User: How does a small protein grip a helical surface where leucines, prolines and tyrosines lie among polar groups that resist burial? The target is the RCD1 homolog, a cell differentiation protein from flowering plants.

Target sequence: MANLPPSLSMKSVALSGASSSSSNDRKLLSAEQLILDLSNPELRENALHELSKKREIFQDLAPLLWHSVGTIPALLQEIISVYPVLSPPTMTPAQSNRVCNALALLQCVASHTDTRMLFLKAHLPLYLYAFLNTSSKSRPFEYLRLTSLGVIGCTC

Starting minibinder, 93 residues: GRRERRRERRERREEEIARWMRNNPEFRELAAEFYRENPDDLTRKLKEFNEEVQKIRDKISPERYQDELEDFLDDLSEEGFEEAKKKLRERRS

Folding the sequences together gives this model.
């Protein structure tokens, strides 16, 4: 028969999971943990990826990003970290994907009714013009410019 | 009070930056030049701020954190804005 006879213990885990909190509560806890992970440089890349991928699922993610200690500074660190590879244009696809995940989270902040004016009053668009000024036709740079324009367009 | 004065100063700065952006097409390039040429200094300042707020994350009130974040970001952006203004004046002189 099966090589995994502990399928009965999987029943217990499934019942426990089914009786626990709602899926919305689990989503909120997951977002809060990922945002805490943004403050840890070793966990930040995965947190950027997961938060960006799931950003449309997390209701009110933008206020959580803005008001969580250290989060906006961590996103700006990611923005600034690619400046050295803009000219000469040596940014890799991995670097572009990582910074664009940070930009997607900033776009949430720039578009949300509760955080849009905070984003503008902090002058955050100023840090994105370096990306719009790039001229390389490679895909990493096209993606960077498109994503940056998306953030700035939310402020209009 | 002090909080009101900071808000009023920030609002005046916001309008000044918006006016410069509308009236000076070169400003974006000049600002971008400043930020691109100073990444190590900007990174150091961001890391120092983050280290300080993390030390007190359990003690700082949400309102106090918001005030500190706004002041920090305003100071951080002012350097680039003033440098771009200076370069624009130099190009036009």
């Amino acid at each position: 028969m099966a090589n995994l006879p502990p399928s009965l213990s999987m029943k217990s885990v499934a019942l426990s999971g089914a009786s626990s909190s709602s899926s919305n509560d689990r989503k909120l806890l997951s977002a809060e943990q990922l945002i805490l992970d943004l403050s840890n440089p070793e966990l930040r890349e995965n947190a950027l990826h997961e938060l960006s991928k799931k950003r449309e699922i997390f209701q009110d993610l933008a206020p959580l990003l803005w008001h969580s200690v250290g989060t906006i500074p961590a996103l700006l660190q990611e923005i600034i970290s690619v400046y050295p590879v803009l000219s000469p244009p040596t940014m890799t696809p991995a670097q572009s994907n990582r910074v664009c995940n940070a930009l997607a989270l900033l776009q949430c902040v720039a578009s949300h009714t509760d955080t849009r004016m905070l984003f503008l009053k902090a002058h955050l668009p100023l840090y994105l013009y370096a990306f719009l000024n790039t001229s390389s036709k490679s895909r990493p740079f096209e993606y960077l410019r498109l994503t940056s324009l998306g953030v700035i367009g939310c402020t209009c | 009070g002090r909080r009101e004065r900071r808000r009023e100063r920030r609002e005046r700065r916001e309008e000044e930056i918006a006016r410069w952006m509308r009236n000076n097409p070169e400003f974006r390039e000049l600002a971008a030049e400043f930020y691109r040429e100073n990444p190590d200094d900007l990174t150091r300042k961001l890391k120092e701020f983050n280290e300080e707020v993390q030390k007190i994350r359990d003690k700082i009130s949400p309102e106090r954190y918001q005030d500190e974040l706004e002041d920090f970001l305003d100071d951080l952006s002012e350097e680039g804005f003033e440098e771009a203004k200076k370069k624009l004046r130099e190009r036009r002189s």

Advisor: It needs to cover the oily patches while leaving partners or water for the polar groups. All structures and binding outcomes here are computed, not measured. Every swap is in the binder, and each variant is compared with the template, the best design so far.

User: Take Arg36→Asp, Thr43→Trp, Arg57→Met and Tyr65→Leu. Arg36 and Thr43 graze target Tyr83 and Ile80. Arg57 rests on target Val69, while Tyr65 covers the His67–Val69 stretch and hydrogen-bonds to Gly70's backbone. Hypothetically, would this variant be worse at binding the target, or better?

Advisor: Far worse, by prediction, with no reliable pose. Leucine cannot make tyrosine's hydrogen bond, which may contribute, though any of the swaps could be responsible.

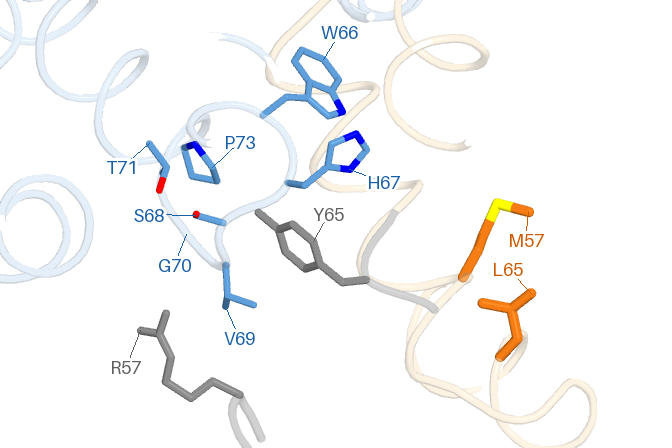
Tyr65→Leu and Arg57→Met, overlaid on the template's pose near target His67–Gly70, with old side chains gray, new ones orange and target residues blue. Only one of the repeated predictions is pictured each time, with dashes for its possible hydrogen bonds; the discussion ignores those that don't recur across predictions.

User: Will Ala32→Ile with Lys47→Leu engage the target more strongly? Both are in helix 2, Ala32 against target Tyr129 and Ala130, Lys47 brushing Gln77.

Advisor: No, much less strongly, the prediction says, and the placement is uncertain. Branched isoleucine may not fit where a methyl group does.

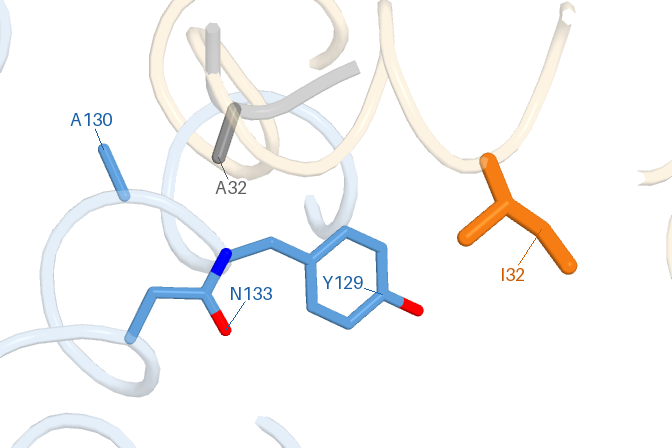
Ala32→Ile, overlaid near target Tyr129 and Ala130.

User: Is Glu14→Val, Leu42→Phe, Leu46→Ala and Gln54→Arg better, worse or the same? Glu14 meets target Lys121, Leu42 meets Ile80, and Leu46 covers Pro73, Leu76 and Gln77. Gln54 hydrogen-bonds to target Ser39 and Val69's backbone.

Advisor: Much worse in the model, which finds no dependable arrangement. Alanine probably leaves a hollow where Leu46 fills the middle of the interface.

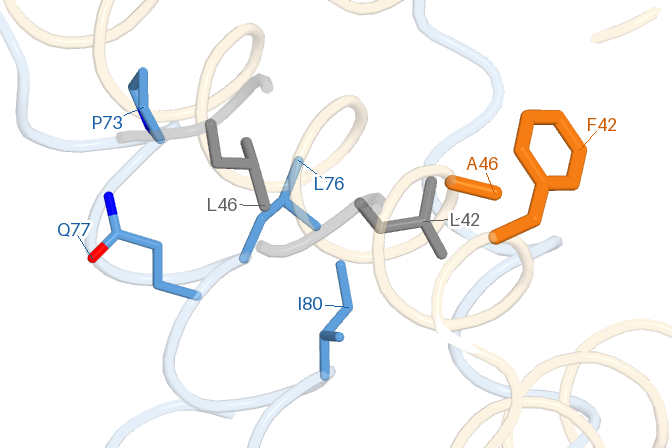
Leu46→Ala and Leu42→Phe, overlaid near target Pro73, Leu76 and Ile80.

User: Are Arg13→His, Arg36→Phe, Leu46→Asn and Tyr65→Leu likely to make it stickier? Arg13 has no lasting contact; the others meet target Tyr83, the Pro73 patch and the Val69 loop, respectively.

Advisor: No, it is predicted to be far less sticky, without a credible pose. Asparagine approaches leucine's size, but burying its amide on an oily patch is probably costly.

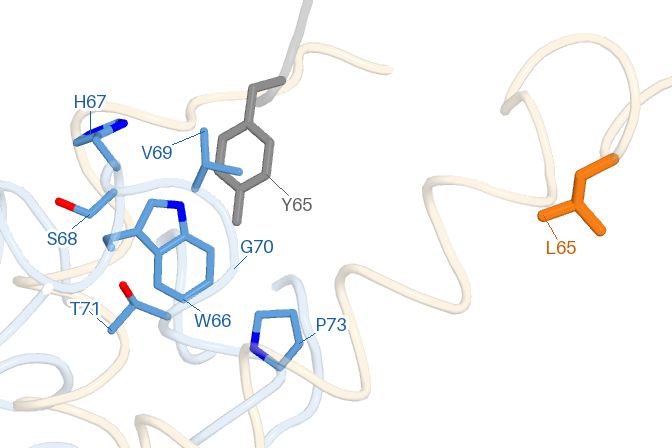
Tyr65→Leu, overlaid near target His67–Gly70.

User: Suppose Glu14→Arg, Glu29→Tyr, Ile60→Gln and Leu73→Lys. Glu14 meets target Lys121, Glu29 and Ile60 skim Asn133 and Val69, and Leu73 in helix 3 lies against Trp66 and Ala122. Better or worse?

Advisor: The computed result is far worse, with no trustworthy placement. Lysine may bury a charge against the target's tryptophan, and Arg14 could repel Lys121.

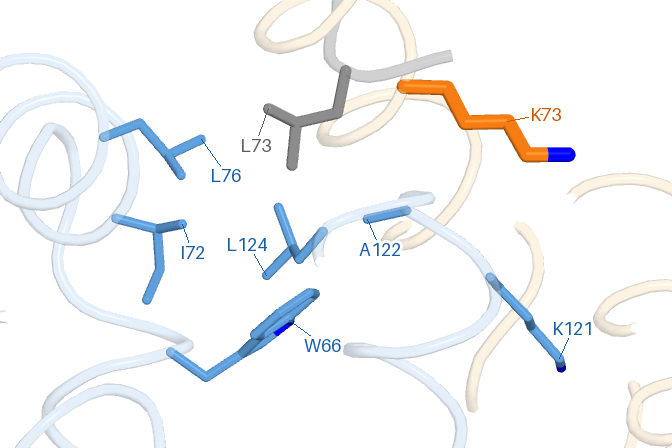
Leu73→Lys with target Trp66, Ala122 and Leu124.

User: Will Lys47→Leu with Leu69→Asp bind more strongly? Lys47 is only just in reach of target Gln77; Leu69 nestles against Trp66 and Pro73.

Advisor: No, modelled binding is much weaker and the pose unresolved. A carboxylate against those rings would shed water with little compensation, making aspartate the likelier cause, though Lys47→Leu also appears in an earlier loss.

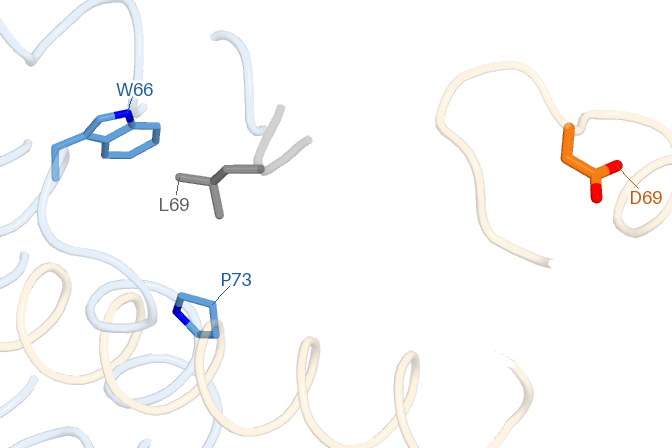
Leu69→Asp, overlaid near target Trp66 and Pro73.

User: How does Arg28→Ala with Arg57→Ala compare? These arginines lie on target Tyr129 and Val69, at opposite ends of helix 2.

Advisor: Far worse by prediction, with no convincing pose. Arginine offers a long hydrocarbon stem as well as charge, so truncation may remove useful packing.

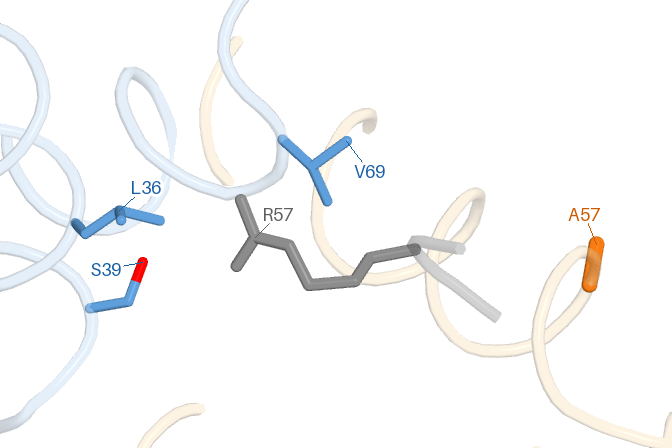
Arg57→Ala, overlaid near target Leu36, Ser39 and Val69.

User: Is it likely stickier with Glu11→Gln, Lys47→Met, Leu76→Gln and Ser77→Gly? Glu11 has no regular partner, Lys47 grazes target Gln77, and the binder's Leu76 and Ser77 touch target Tyr127 and His123.

Advisor: No, expect much less stickiness; the model cannot place it reliably. Glycine may loosen helix 3, while glutamine puts polarity against a tyrosine ring.

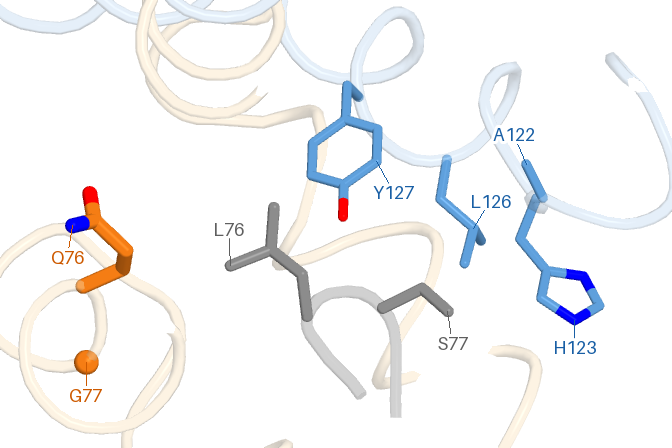
Ser77→Gly and Leu76→Gln, overlaid near target His123 and Tyr127.

User: Hypothetically, would Ile60→Tyr with Asp74→Glu help or hurt? Ile60, in a loop, brushes target Val69, and Asp74 has no consistent contact.

Advisor: It hurts the prediction greatly and leaves the pose in doubt. Such marginal contacts do not explain the loss.

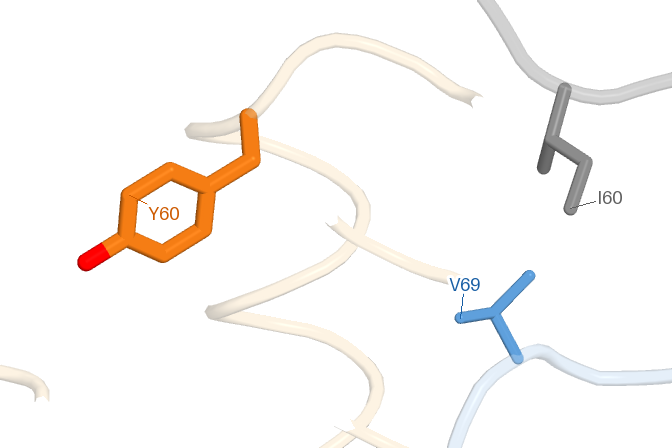
Ile60→Tyr, overlaid near target Val69.

User: Will Arg28→Glu with Arg57→Ala, again at the contacts with target Tyr129 and Val69, engage more strongly?

Advisor: No, predicted engagement is far weaker. Both new residues keep those partners, but the binder shifts. Its Ala31 reaches target Tyr129 and its Phe34 reaches Leu126 and Tyr127, while its Glu14, Ile17 and Ala32 lose Lys121, His123 and Tyr129. Keeping a contact apparently need not preserve the surrounding fit.

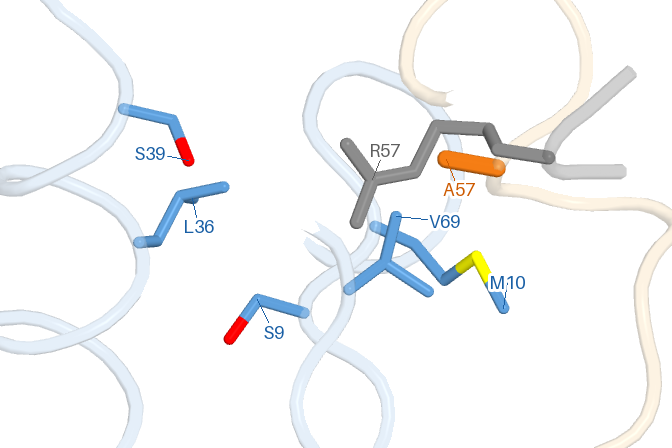
Arg57→Ala with target Leu36, Ser39 and Val69.

User: Is Glu14→Arg, Tyr65→Ser, Leu73→Asn and Leu76→Ala better, worse or the same? In order, the old residues touch target Lys121, the Val69 loop, Trp66 with Ala122, and Tyr127.

Advisor: Much worse as modelled, and no clear pose emerges. Shrinking those helix 3 side chains probably strips away much of its hydrophobic face.

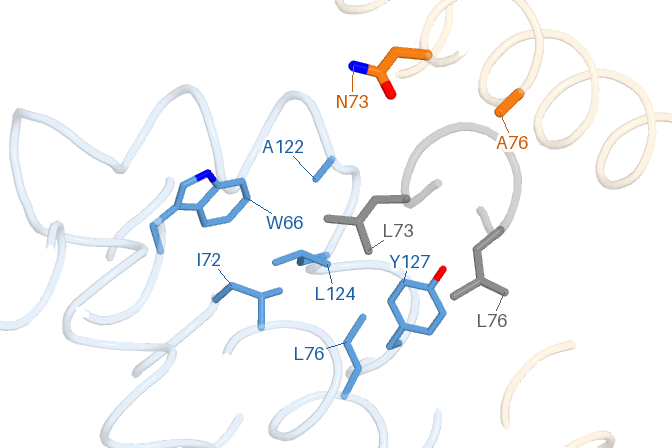
Leu73→Asn and Leu76→Ala, overlaid near target Trp66, Ala122 and Tyr127.

User: Would Glu14→Val, Leu46→Phe, Gln66→Tyr and Leu76→Ala likely be stickier? Gln66 hydrogen-bonds to target Trp66 and His67; the others meet Lys121, the Pro73 patch and Tyr127.

Advisor: No, far less sticky in the prediction, with no secure placement. Phenylalanine may crowd a space suited to leucine, and tyrosine cannot easily copy glutamine's hydrogen bonding.

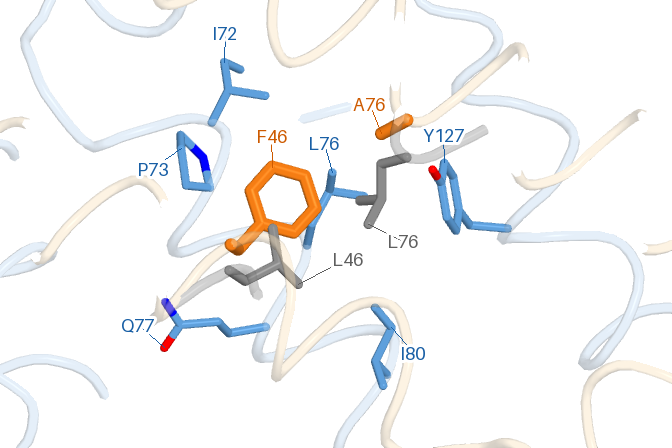
Leu46→Phe and Leu76→Ala, overlaid near target Pro73, Ile80 and Tyr127.

User: Suppose Val53→Phe with Gln54→Met. Val53 sits on target Val69, and Gln54 hydrogen-bonds to that residue's backbone and to Ser39. Better or worse?

Advisor: Predicted to be far worse, with the pose undetermined. The ring may be too bulky, and methionine is a poor substitute for an amide beside polar groups.

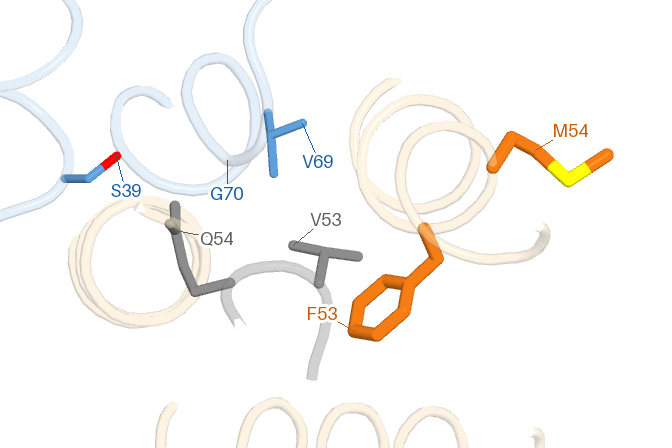
Gln54→Met and Val53→Phe, overlaid near target Ser39 and Val69.

User: Will Glu14→Ala, Leu42→Val, Leu46→Asn and Leu76→Asn strengthen the grip? They replace contacts with target Lys121, Ile80, the Pro73 patch and Tyr127.

Advisor: No, the computed grip is much weaker, without a reliable arrangement. Each leucine becomes shorter or polar, plausibly eroding the oily center.

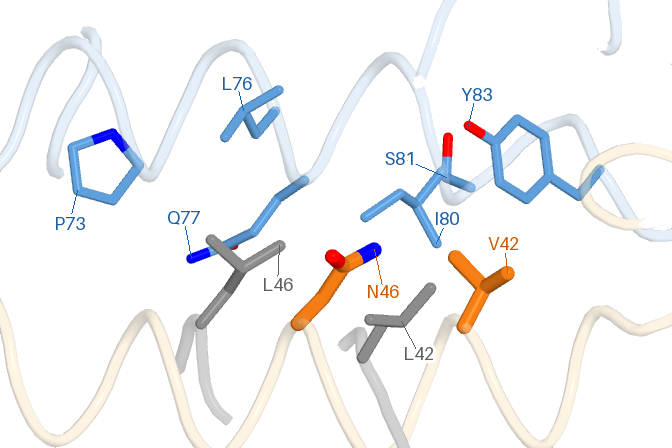
Leu46→Asn and Leu42→Val, overlaid near target Pro73, Leu76 and Ile80.

User: Where does Gln54→Met with Arg57→Met stand? Both old residues meet target Val69, and Gln54 also bonds to Ser39.

Advisor: Far below the template in predicted binding, with no believable pose. This edge of the site may need hydrogen-bonding groups as well as hydrocarbon.

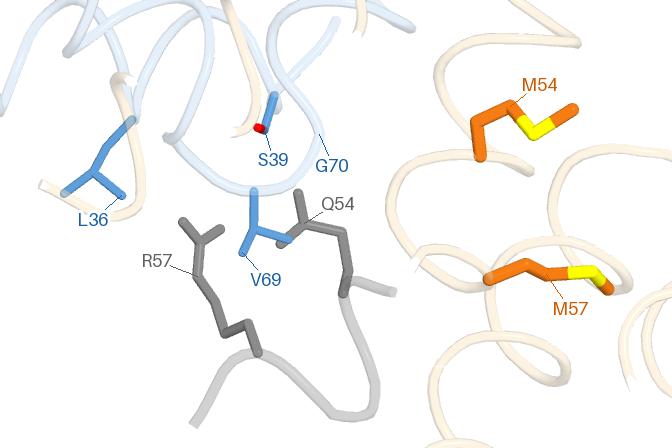
Gln54→Met and Arg57→Met, overlaid near target Ser39 and Val69.

User: Are Glu14→Lys, Val53→Tyr, Leu73→Tyr and Ser77→Arg likely to add stickiness? The originals touch target Lys121, Val69, Trp66 with Ala122, and His123.

Advisor: No, it is expected to be far less sticky, and its position is unclear. The tyrosines may overfill snug sites, while the added positive charges lie near target Lys121 and His123.

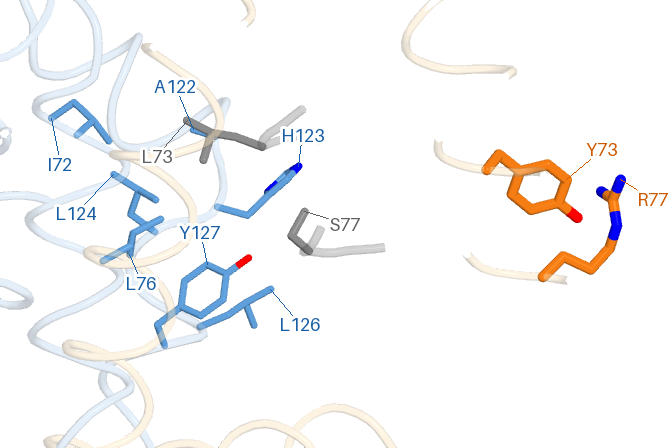
Leu73→Tyr and Ser77→Arg, overlaid near target Ala122, His123 and Tyr127.

User: Hypothetically, would Glu14→Ser with Pro39→His loosen the binder's hold or tighten it? Glu14 in helix 1 meets target Lys121, and Pro39 in helix 2 rests on Tyr83.

Advisor: The hold is predicted to tighten, so both swaps enter the template. Ser14 still touches target Lys121, and His39 spans Tyr83 and Pro84. The binder's Thr43 gains packing and a hydrogen bond with target Gln77, while its Tyr35 loses Tyr83. Histidine's ring may cover this edge more fully than proline, though neither swap is tested alone.

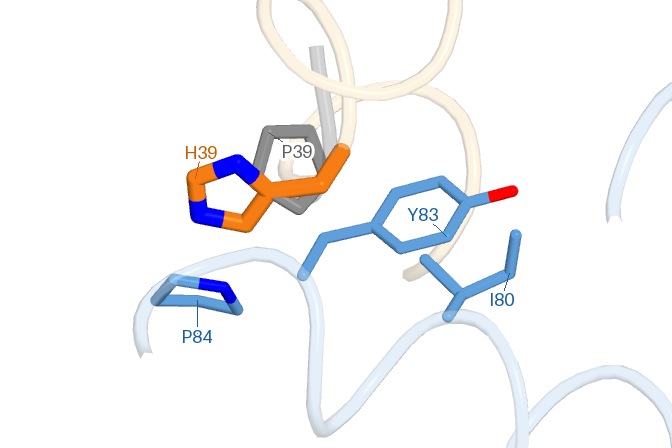
Pro39→His with target Ile80, Tyr83 and Pro84.

User: Will Ala18→Asp, Arg36→Met, Gln54→His and Ser77→Leu engage more strongly than this template? Ala18 has no steady partner, Arg36 now leans on target Tyr83, and Gln54 bonds to Ser39. Ser77 touches target His123 and makes a backbone hydrogen bond to Tyr127.

Advisor: Yes, predicted engagement is stronger, and these swaps are kept. Met36 covers target Tyr83, Leu86 and Ala130. Leu77 keeps serine's contacts and adds packing on target Leu126 and Tyr127. His54 retains the Ser39 bond and lies against Val69, while Asp18 only grazes His123.

Elsewhere, the binder's Ser14 and Arg28 gain hydrogen bonds to target His123 and Tyr129, and Asn50 reaches Pro73. Its Met21 and Tyr35 leave target Tyr129 and Leu126, and Thr43 loses its hydrogen bond. Broader hydrophobic coverage with the Ser39 bond preserved is a plausible explanation, but the credit cannot be divided.

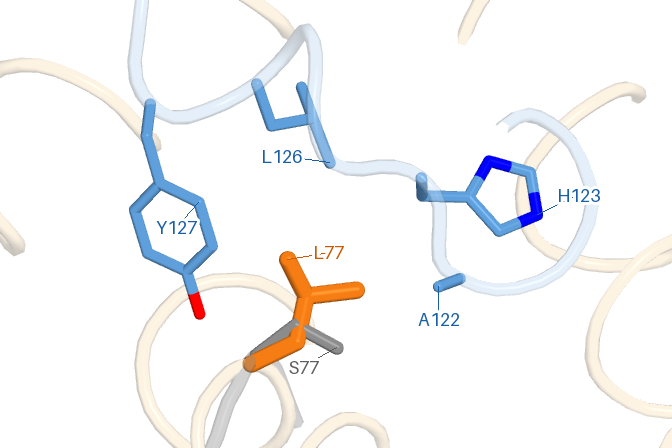
Ser77→Leu with target His123, Leu126 and Tyr127.

User: Which design is best overall?

Advisor: That last variant, which carries Glu14→Ser, Ala18→Asp, Arg36→Met, Pro39→His, Gln54→His and Ser77→Leu. It is predicted to bind better than the start, with a confidently modelled interface.

Final sequence: GRRERRRERRERRSEEIDRWMRNNPEFRELAAEFYMENHDDLTRKLKEFNEEVHKIRDKISPERYQDELEDFLDDLLEEGFEEAKKKLRERRS

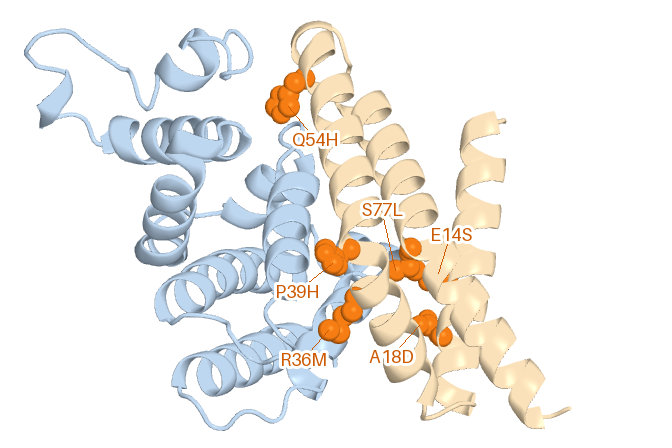
The final complex, with the target pale blue, the binder pale orange and side chains that differ from the start as orange spheres.

User: What does this target want from a binder?

Advisor: The predictions favor a hydrophobic center built from helices 2 and 3. Binder leucines 42, 46, 69, 73 and 76, with Phe49 and Tyr35, cover target Trp66, Pro73, Leu76, Ile80 and Tyr127. Flexible Met36 and aliphatic Leu77 extend that cover, His39 adds a ring beside target Tyr83, and Ala32 and Val53 seem best kept compact.

Around the rim they favor hydrogen-bonding side chains: binder His54 for target Ser39, Tyr65 and Asn50 for Gly70's backbone, Gln66 for Trp66 and His67, and Ser14 for His123. Binder Arg28 and Arg57 both pack and hydrogen-bond, and Glu11 forms a salt bridge with target Lys121.

The things to avoid appear to be shortened, polar or aromatic replacements for the central leucines, extra bulk at 32 or 53, and loss of the rim's polar groups. Since every variant combines swaps, these preferences remain inferences.